Researcher: The target is the Tudor domain of spindle-E, a probable ATP-dependent RNA helicase from Aedes aegypti. The site is a face of beta strands with adjoining loops, and the binder is an antibody Fv.

Target sequence: QFAVGQMVAAPLEEGSDRYARAVLKNYKNIRSTGDVMWTVFFLDYGHSSVLGQSAFRKLDGPLAYM

Starting design: VH: QVQLVQSGAEVKKPGASVKVSCKAFGYTFTDSAIHWVRQAPGQGLEWVGWINPDSGETNYAQKFQGRVTMTRDTSISTAYMELSRLRSDDTAVYYCAREKRGTAYFDIWGQGTMVTVSS VL: DIQMTQSPSSVSASVGDRVTIACRASESDPLFLNWYQQRPGKAPQLLIYAVSRLYSGVPSRFSGSGSGTDFTLTINSLQPEDFATYYCQQNDEDPATFGGGTKLEIK

The predicted pose of the binder on its target:
């Protein structure tokens, strides 16, 4: 379960294996495909992206403290 | 090559029904939703509804509730839209469009099927 | 339902011009504000998704921007192939509503 304001590890681009910490800003449920889609803000880069919830990972280790 | 191929043009009388097909090529049919969008001559785009080919779930625009039925046959990667009790103002090109999972946009569109309803 | 209002309904422009097309949503901050191009007799084609993201293969002269209820599509340095009708769309909630369209004509 993910919530607005939560920090996660998220891919920098759709499909990327490069992850960074991001704050969850807003979401929409997309009924047609069953997706939960989020606007995320990458704290360390100062930009946002829109990603499906399945791409997120929980923060652990170094990413949690950057 | 990813594409959606629709059935041919139809001419119908008021009160009849029409069923348009939309066959998917080049991708896993059940990994995307199929939306139907129509366009009356000289007019804009009007959303009709969607079907999720994996679950079979549908949702329709209010004005089409009770008159439209969307189905699919996953064995032949084909979606269908059936519109009943046709009226002259149902005359339009009907498009199917793919919404790929995780995108929330319609990236692949069929070529369109003209449905003409005339007395 | 979210209504999408486009303006202008048509615009005349010359090759090389910069054109902006406006789209207003009846509810604030749709995440999934998309733009499509439709050439005469053809199906729509995706240009911009999620307000400002350029779809794969779309020329960089196209850009999208906006926030709140107000969104724009900008075409820098119009090319002959850009004369078409443009539609905005929200896909945040059903029904996935489109703007009324803006026809871009050669001057």
């Amino acid at each position: 379960q993910f919530a607005v304001g939560q920090m996660v590890a998220a891919p920098l681009e759709e499909g990327s294996d490069r992850y960074a910490r991001a704050v969850l800003k807003n979401y929409k449920n997309i009924r047609s495909t069953g997706d939960v889609m989020w606007t995320v803000f990458f704290l360390d880069y100062g930009h946002s992206s829109v990603l499906g919830q399945s791409a997120f990972r929980k923060l652990d280790g170094p990413l949690a403290y950057m | 090559q990813v594409q959606l191929v629709q059935s041919g043009a139809e001419v119908k009388k008021p009160g009849a029904s029409v069923k348009v097909s939309c066959k998917a090529f080049g991708y896993t049919f059940t990994d995307s939703a199929i939306h139907w969008v129509r366009q009356a001559p000289g007019q804009g785009l009007e959303w009709v509804g969607w079907i999720n080919p994996d679950s079979g779930e549908t949702n329709y625009a209010q004005k089409f509730q009770g008159r439209v039925t969307m189905t699919r046959d996953t064995s032949i990667s084909t979606a269908y839209m059936e519109l009943s009790r046709l009226r002259s103002d149902d005359t339009a090109v009907y498009y199917c469009a793919r919404e790929k999972r995780g995108t929330a946009y319609f990236d692949i569109w069929g070529q369109g099927t003209m449905v003409t309803v005339s007395s | 339902d979210i209504q999408m209002t486009q303006s202008p309904s048509s615009v005349s422009a010359s090759v090389g011009d910069r054109v902006t097309i406006a789209c207003r949503a009846s509810e604030s901050d749709p995440l999934f504000l998309n733009w499509y191009q439709q050439r005469p007799g053809k199906a729509p084609q995706l240009l911009i998704y999620a307000v400002s993201r350029l779809y794969s293969g779309v020329p960089s002269r196209f850009s999208g921007s906006g926030s709140g209820t107000d969104f724009t599509l900008t075409i820098n340095s119009l090319q002959p192939e850009d004369f078409a009708t443009y539609y905005c769309q929200q896909n945040d909630e059903d029904p996935a509503t489109f703007g009324g369209g803006t026809k871009l004509e050669i001057k």

How do they meet?

Modeller: Every structure and outcome here is a computed prediction, not a measurement. Binder residues carry HC for heavy chain or LC for light chain, numbered sequentially along each; unprefixed residues are the target's.

HC A33, HC W50, HC N52 and HC E99 surround S32 in a target loop. HC E57 forms a salt bridge with R31, while HC R101 and HC G102 meet D35. On the strands, LC F32 lies against K28, I30, M37 and V50, and LC D92 pairs with K28. Each round builds on the best design so far, the reference.

Researcher: Compared with the starting reference, does HC E99T/HC A104F/LC R53L improve binding?

Modeller: No, predicted binding declines. Beforehand, HC E99 hydrogen-bonds to S32, while HC A104 and LC R53 graze I30 and S49 respectively. The variant cannot be placed reliably, so contacts cannot show which mutation is responsible.

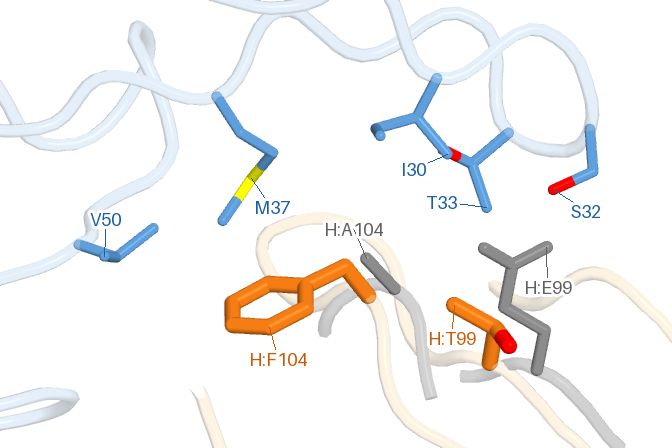
HC A104F/HC E99T near target I30, S32, T33, M37 and V50, with old side chains gray, new ones orange and target residues blue. These views use one predicted model apiece and draw its polar contacts as dashes; a bond that most other predictions lack is treated as absent in the text.

Researcher: How would you characterise the impact of HC W50H on the bound state?

Modeller: The modelled bound state is essentially unaltered, so the reference stays. Histidine rests against R31 and S32 as tryptophan does, suggesting that a smaller ring suffices in this setting. HC E57 loses its salt bridge to R31, while LC R53 gains contact with V50.

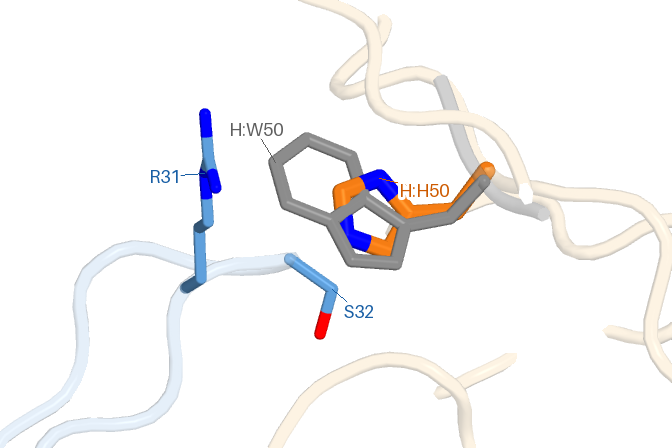
HC W50H beside target R31 and S32.

Researcher: How does HC E99L look for binding?

Modeller: Promising: predicted binding improves, and this becomes the reference. Glutamate hydrogen-bonds to S32 and touches T33; leucine instead packs against I30, and HC H35 takes over the bond to S32. The likely benefit is a hydrophobic contact replacing a charge that is costly to bury, with the target serine still partnered.

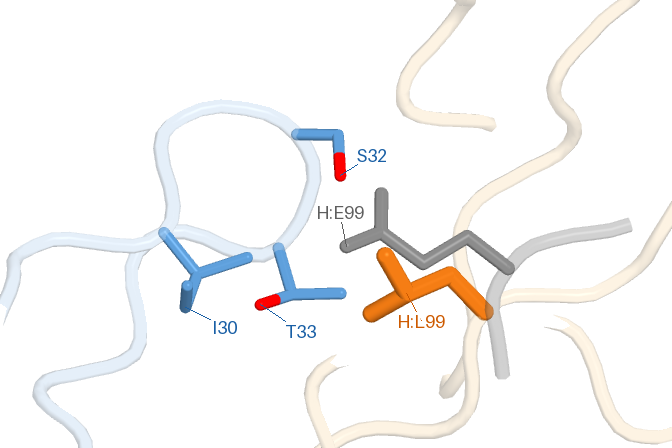
HC E99L with target I30, S32 and T33.

Researcher: Is HC K100Q/HC A104W/LC L31T a weaker or stronger partner for the target?

Modeller: Much weaker, the prediction suggests. At HC 104, alanine's contact with I30 gives way to tryptophan against M37 and V50. Threonine at LC 31 loses leucine's packing along N26, Y27 and K28, while HC 100 only brushes T33 either way. Added bulk or lost strand coverage could be responsible, but neither is isolated.

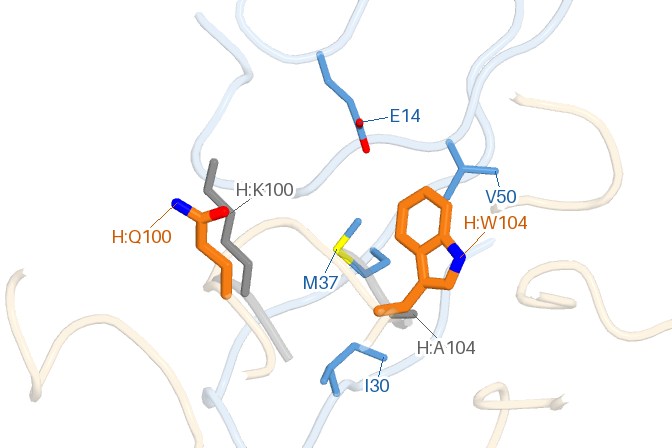
HC A104W/HC K100Q near target E14, I30, M37 and V50.

Researcher: Rate HC W50T/HC N59K/HC G102Y as positive, negative or null for affinity.

Modeller: Strongly negative, as predicted, with no dependable bound arrangement. In the reference, HC W50 covers R31 and S32, HC N59 grazes R31, and the HC G102 backbone bonds to D35. Removing a ring, placing lysine near arginine and enlarging a glycine could each contribute.

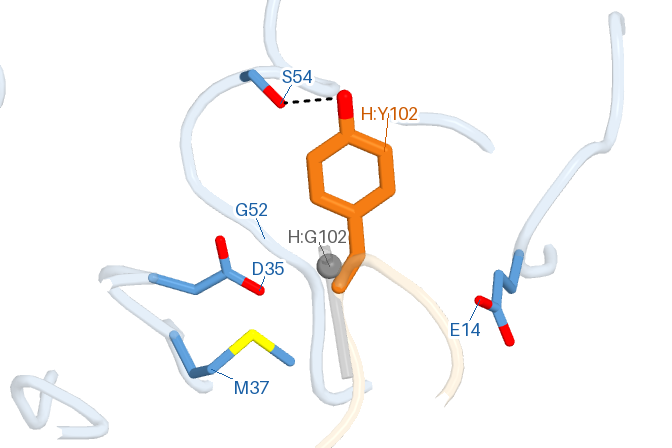
HC G102Y with target E14, D35, M37, G52 and S54.

Researcher: Rate LC P30F: helps, hurts or neutral?

Modeller: Neutral in the prediction, so it is not kept. Neither side chain holds a steady target contact. Elsewhere, gains including a salt bridge from HC R101 to D35 may offset the loss of the one from LC D92 to K28.

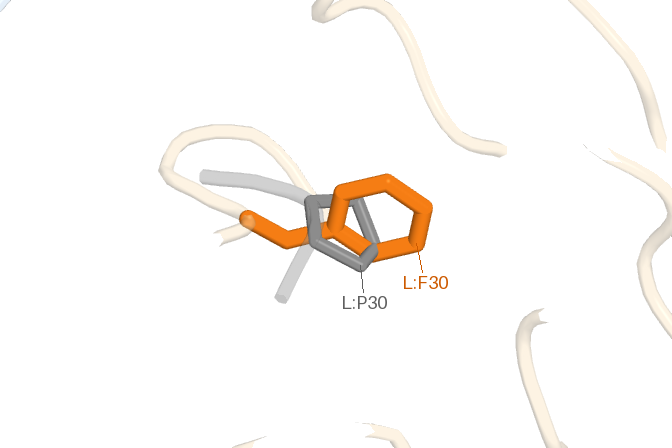
LC P30F, with no target residue close enough to draw.

Researcher: Does HC W50N improve binding over the reference?

Modeller: No, predicted binding declines sharply, and the variant has no trustworthy placement. Tryptophan offers R31 and S32 a broad, flat surface, which a small polar amide probably cannot replace.

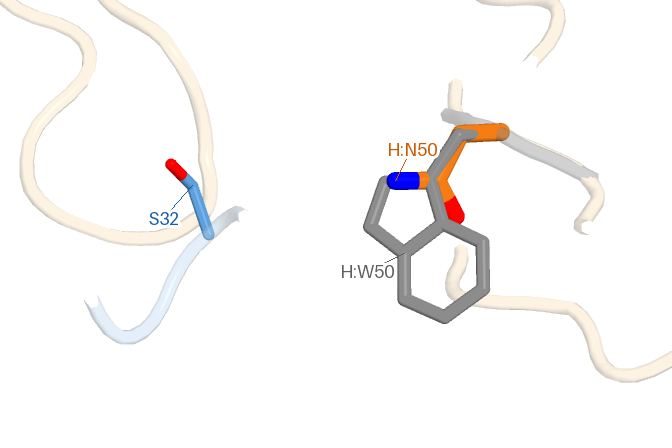
HC W50N near target S32, with the old binder laid onto the new pose.

Researcher: What does LC L31I do to the bound state?

Modeller: Its computed stability is about the same, and leucine stays. Isoleucine keeps the contacts with N26, Y27 and K28 and adds V50. These similarly sized hydrophobic side chains seem to cover the strand equally well.

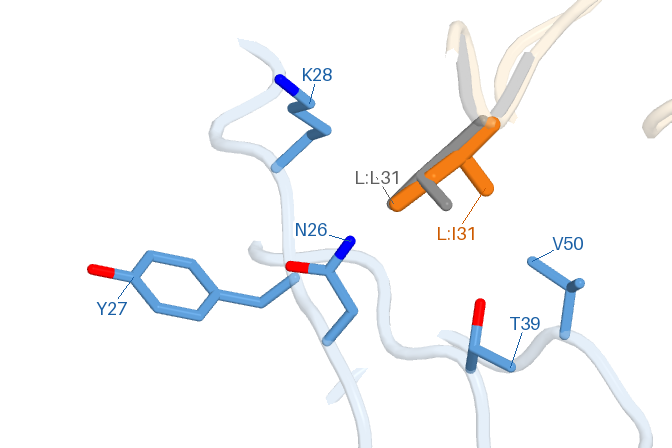
LC L31I among target N26, Y27, K28, T39 and V50.

Researcher: How does HC A33S/HC L99T/LC N91I look for binding?

Modeller: Unremarkable, with predicted binding about unchanged and the reference retained. Serine at HC 33 adds a hydrogen bond to S32, but threonine at HC 99 gives up leucine's packing against I30, which LC F32 also loses. LC 91 only skims I30 in both. A polar gain may balance a hydrophobic loss.

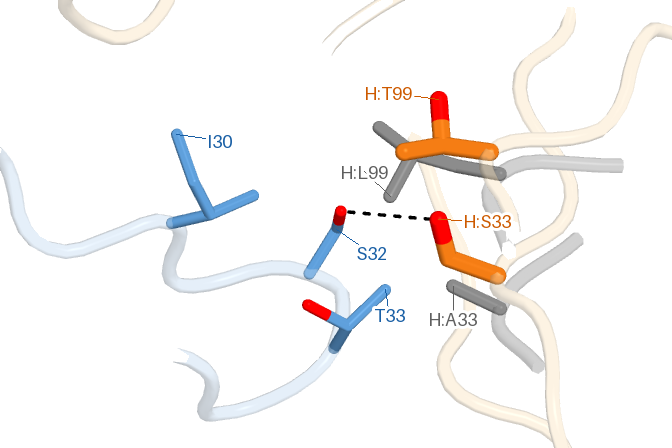
HC A33S/HC L99T beside target I30, S32 and T33.

Researcher: Is the HC A104I variant a weaker or stronger partner?

Modeller: Apparently neither, as modelled, so alanine remains. The larger side chain trades I30 for M37, one hydrophobic neighbour for another. The salt bridges trade too: HC R101 gains one with D35 as LC D92 loses its own with K28.

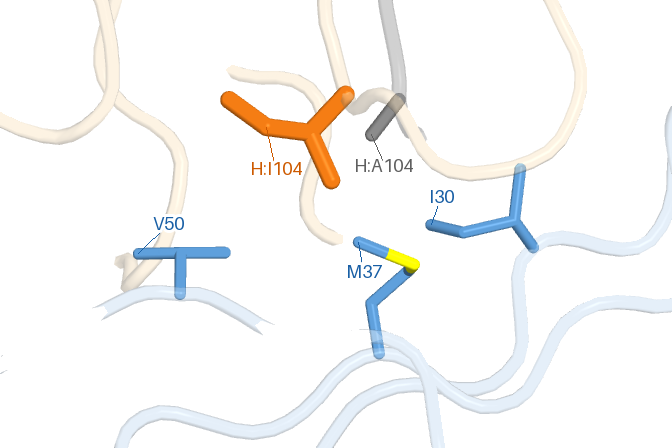
HC A104I with target I30, M37 and V50.

Researcher: Is LC D92G positive, negative or null for affinity?

Modeller: Most likely null, by prediction, and the reference holds. Aspartate's packing and salt bridge with K28 give way to glancing contacts with K28, N29 and I30. LC D29 now pairs with K28, which may explain why this particular acid is dispensable.

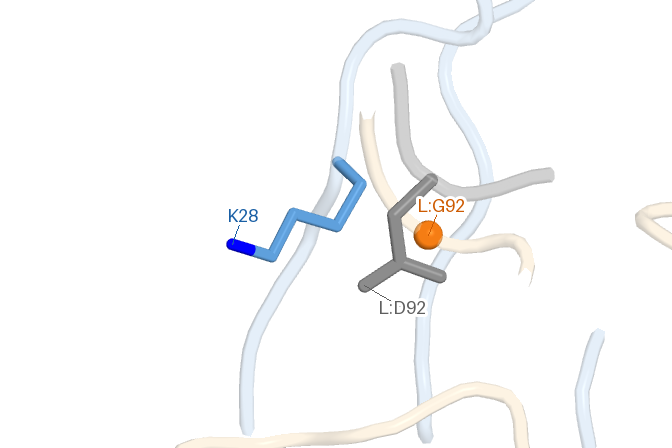
LC D92G beside target K28.

Researcher: Does LC F32Y help, hurt or make no difference?

Modeller: It hurts predicted binding. Tyrosine keeps K28, M37 and V50 and adds hydrogen bonds to the backbone of M37 and W38, yet both it and HC A104 lose their packing against I30. Accommodating the hydroxyl plausibly disturbs this hydrophobic patch more than the new bonds repay.

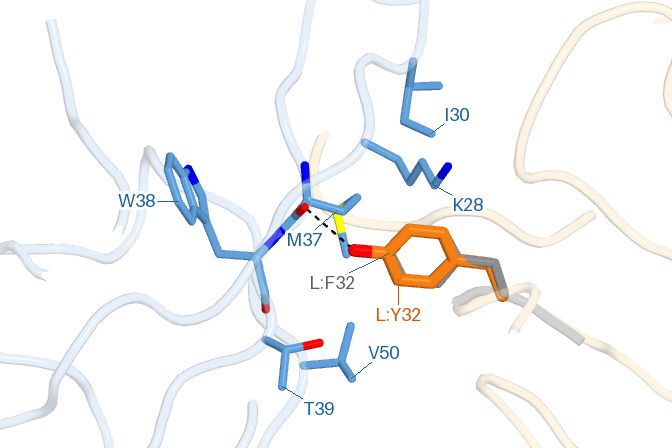
LC F32Y among target K28, I30, M37, W38, T39 and V50.

Researcher: On the present reference, does HC W50H improve binding?

Modeller: No, predicted binding falls steeply. Tryptophan lies against R31 and S32, whereas the histidine variant has no reliable pose. The same mutation is neutral in round two, and the backgrounds differ only by HC E99L. Tolerance therefore seems to depend on context, though the contacts do not reveal how.

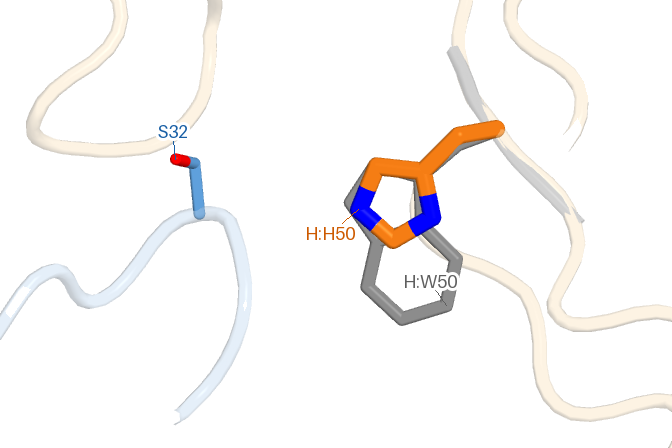
HC W50H near target S32, with the old binder overlaid on the new pose.

Researcher: How would you describe the effect of HC P53T on the bound state?

Modeller: The modelled bound state is about as stable, and proline stays. Neither residue contacts the target consistently, which fits that result. LC R53 picks up S49 without evident benefit.

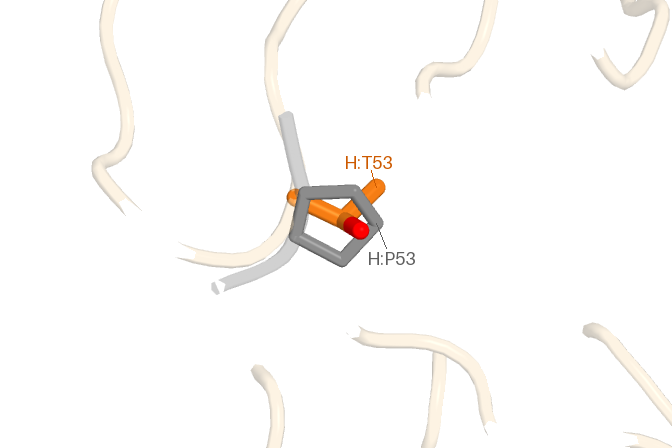
HC P53T, with no target residue within drawing range.

Researcher: How does LC D29I/LC P30F/LC E93D look for binding?

Modeller: Promising: computed binding improves, and all three enter the reference. Phenylalanine at LC 30 now rests on N26, where proline has no steady contact. LC D93 just reaches K28, and LC 29 still has no lasting partner. HC K100 and HC R101 gain salt bridges to E14 and D35 respectively, while LC L31 exchanges Y27 and K28 for T39. Since LC P30F alone is neutral, its companions probably matter, perhaps by resettling the loops.

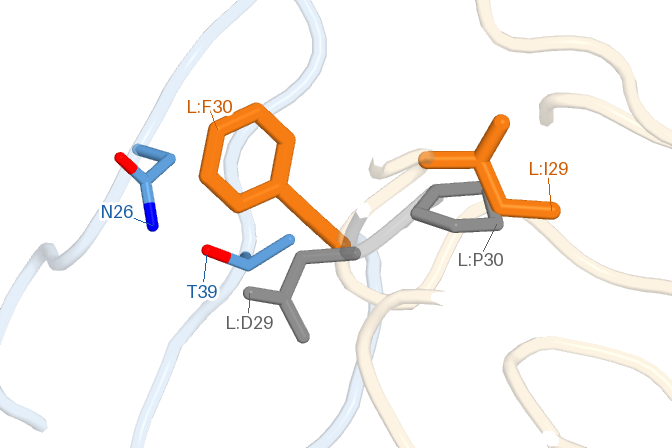
LC P30F/LC D29I near target N26 and T39, with the old binder laid onto the new pose.

Researcher: Is HC E57D/LC N91G/LC D92G a weaker or stronger partner?

Modeller: Stronger, it appears from the prediction, and it becomes the reference. The shorter acid at HC 57 loses the salt bridge to R31. LC 92 gives up its packing and backbone hydrogen bond with K28, both glycines only skim the target, and LC D93 now packs against K28. Glycine may let that loop settle closer, but the contacts, mostly losses, explain the gain poorly.

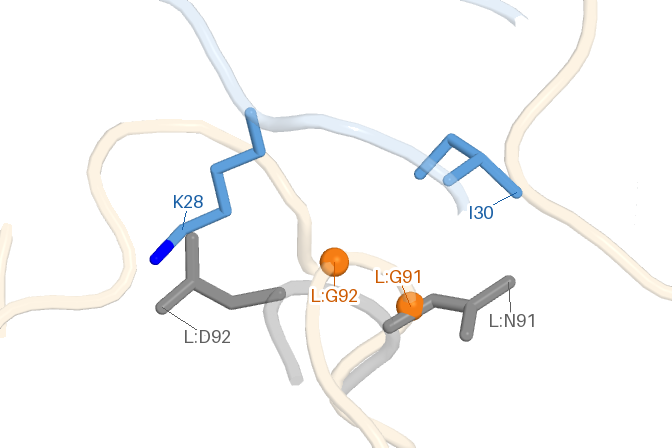
LC D92G/LC N91G beside target K28 and I30.

Researcher: Rate HC L99H/LC I29N/LC F32Y as positive, negative or null for affinity.

Modeller: The predicted effect is strongly negative. Histidine at HC 99 abandons I30 and bonds to S32, while HC H35 loses that serine, much as in the starting design. Tyrosine at LC 32 again bonds to the M37 backbone and here loses T39. LC 29 grazes K28 either way. The tyrosine is unfavorable alone in round twelve, and the histidine may add to the cost.

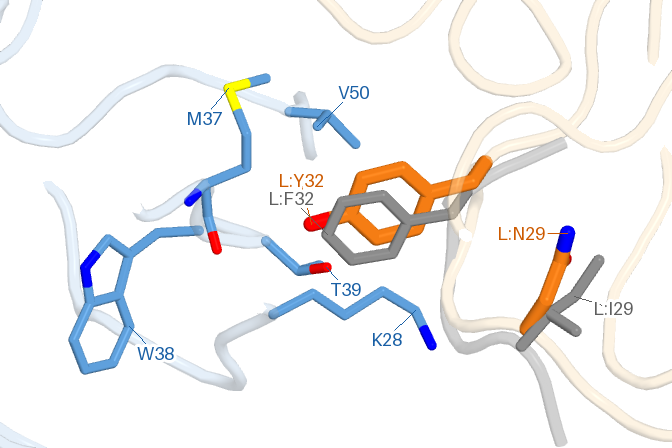
LC F32Y/LC I29N with target K28, M37, W38, T39 and V50.

Researcher: Rate LC F30P/LC F32Y/LC D93E: helps, hurts or neutral?

Modeller: It hurts predicted binding badly. Proline at LC 30 loses phenylalanine's packing against N26 and K28. Glutamate at LC 93 keeps the K28 salt bridge without the close packing, and the tyrosine again trades T39 for the M37 backbone. HC L99 also loses I30, so the fit seems to loosen in several places.

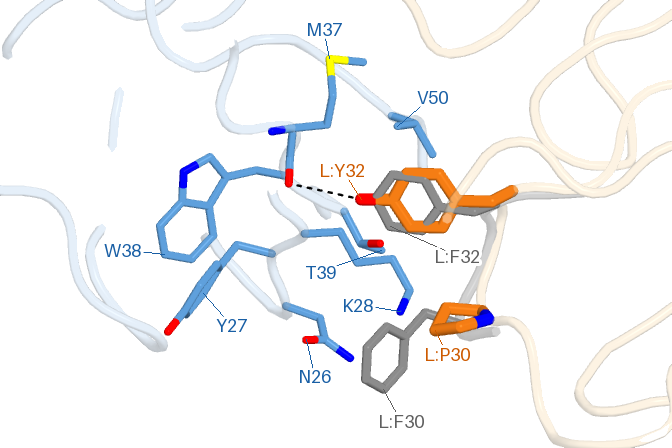
LC F32Y/LC F30P among target N26, Y27, K28, M37, W38, T39 and V50.

Researcher: Compared with the reference, does HC P53L/LC F30P/LC D93E improve binding?

Modeller: No, predicted binding declines. HC 53 still has no steady contact, and this time proline at LC 30 keeps N26 and K28. LC E93 again retains only the salt bridge to K28, and HC R101 loses its bridge to D35, as in the previous round. The shared reversions are plausible causes, though neither is isolated.

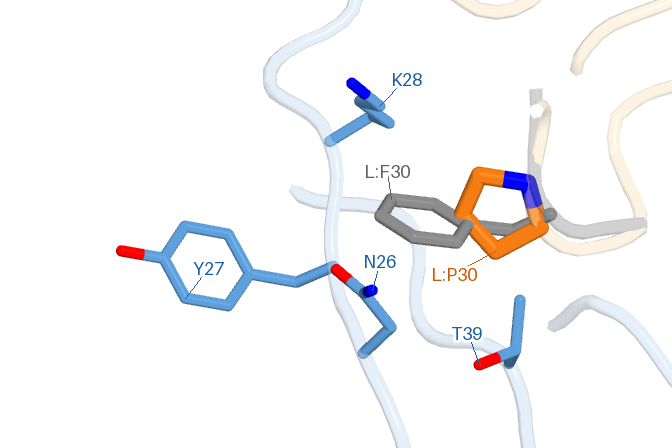
LC F30P beside target N26, Y27, K28 and T39.

Researcher: Which design is best overall?

Modeller: The reference from round sixteen, carrying HC E57D/HC E99L/LC D29I/LC P30F/LC N91G/LC D92G/LC E93D. Its predicted binding is far better than the starting design's, and its interface is confidently modelled.

Final design: VH: QVQLVQSGAEVKKPGASVKVSCKAFGYTFTDSAIHWVRQAPGQGLEWVGWINPDSGDTNYAQKFQGRVTMTRDTSISTAYMELSRLRSDDTAVYYCARLKRGTAYFDIWGQGTMVTVSS VL: DIQMTQSPSSVSASVGDRVTIACRASESIFLFLNWYQQRPGKAPQLLIYAVSRLYSGVPSRFSGSGSGTDFTLTINSLQPEDFATYYCQQGGDDPATFGGGTKLEIK

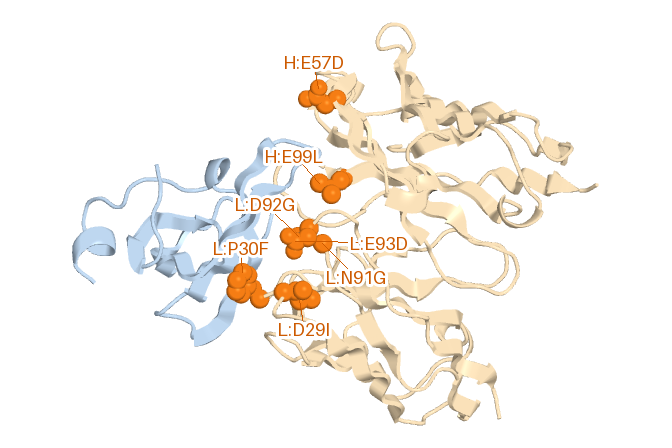
The whole final complex, with the target pale blue, the binder pale orange and side chains that differ from the start as orange spheres.

Researcher: What does this target want from a binder?

Modeller: At the target loop, the predictions favor a large aromatic, HC W50, against R31 and S32, with HC H35 and HC N52 supplying hydrogen bonds to S32. Beside them they favor hydrophobic HC L99 against I30. HC R101 and the HC G102 backbone hold D35, while HC Y105 bonds to E14 and LC D94 pairs with R31.

On the strands, they favor phenylalanine at LC 32, covering K28, M37, T39 and V50, with an aliphatic neighbour at LC 31. They also favor LC F30 over N26 and K28, a short acid at LC 93 against K28, and glycines at LC 91 and LC 92, although these gains appear only in combinations.

The predictions argue against shrinking HC W50, adding a hydroxyl to LC F32, or returning glutamate to HC 99. An extra hydrogen bond that costs hydrophobic packing brings no predicted gain here, and a mutation tolerated in one background needs checking again in the next.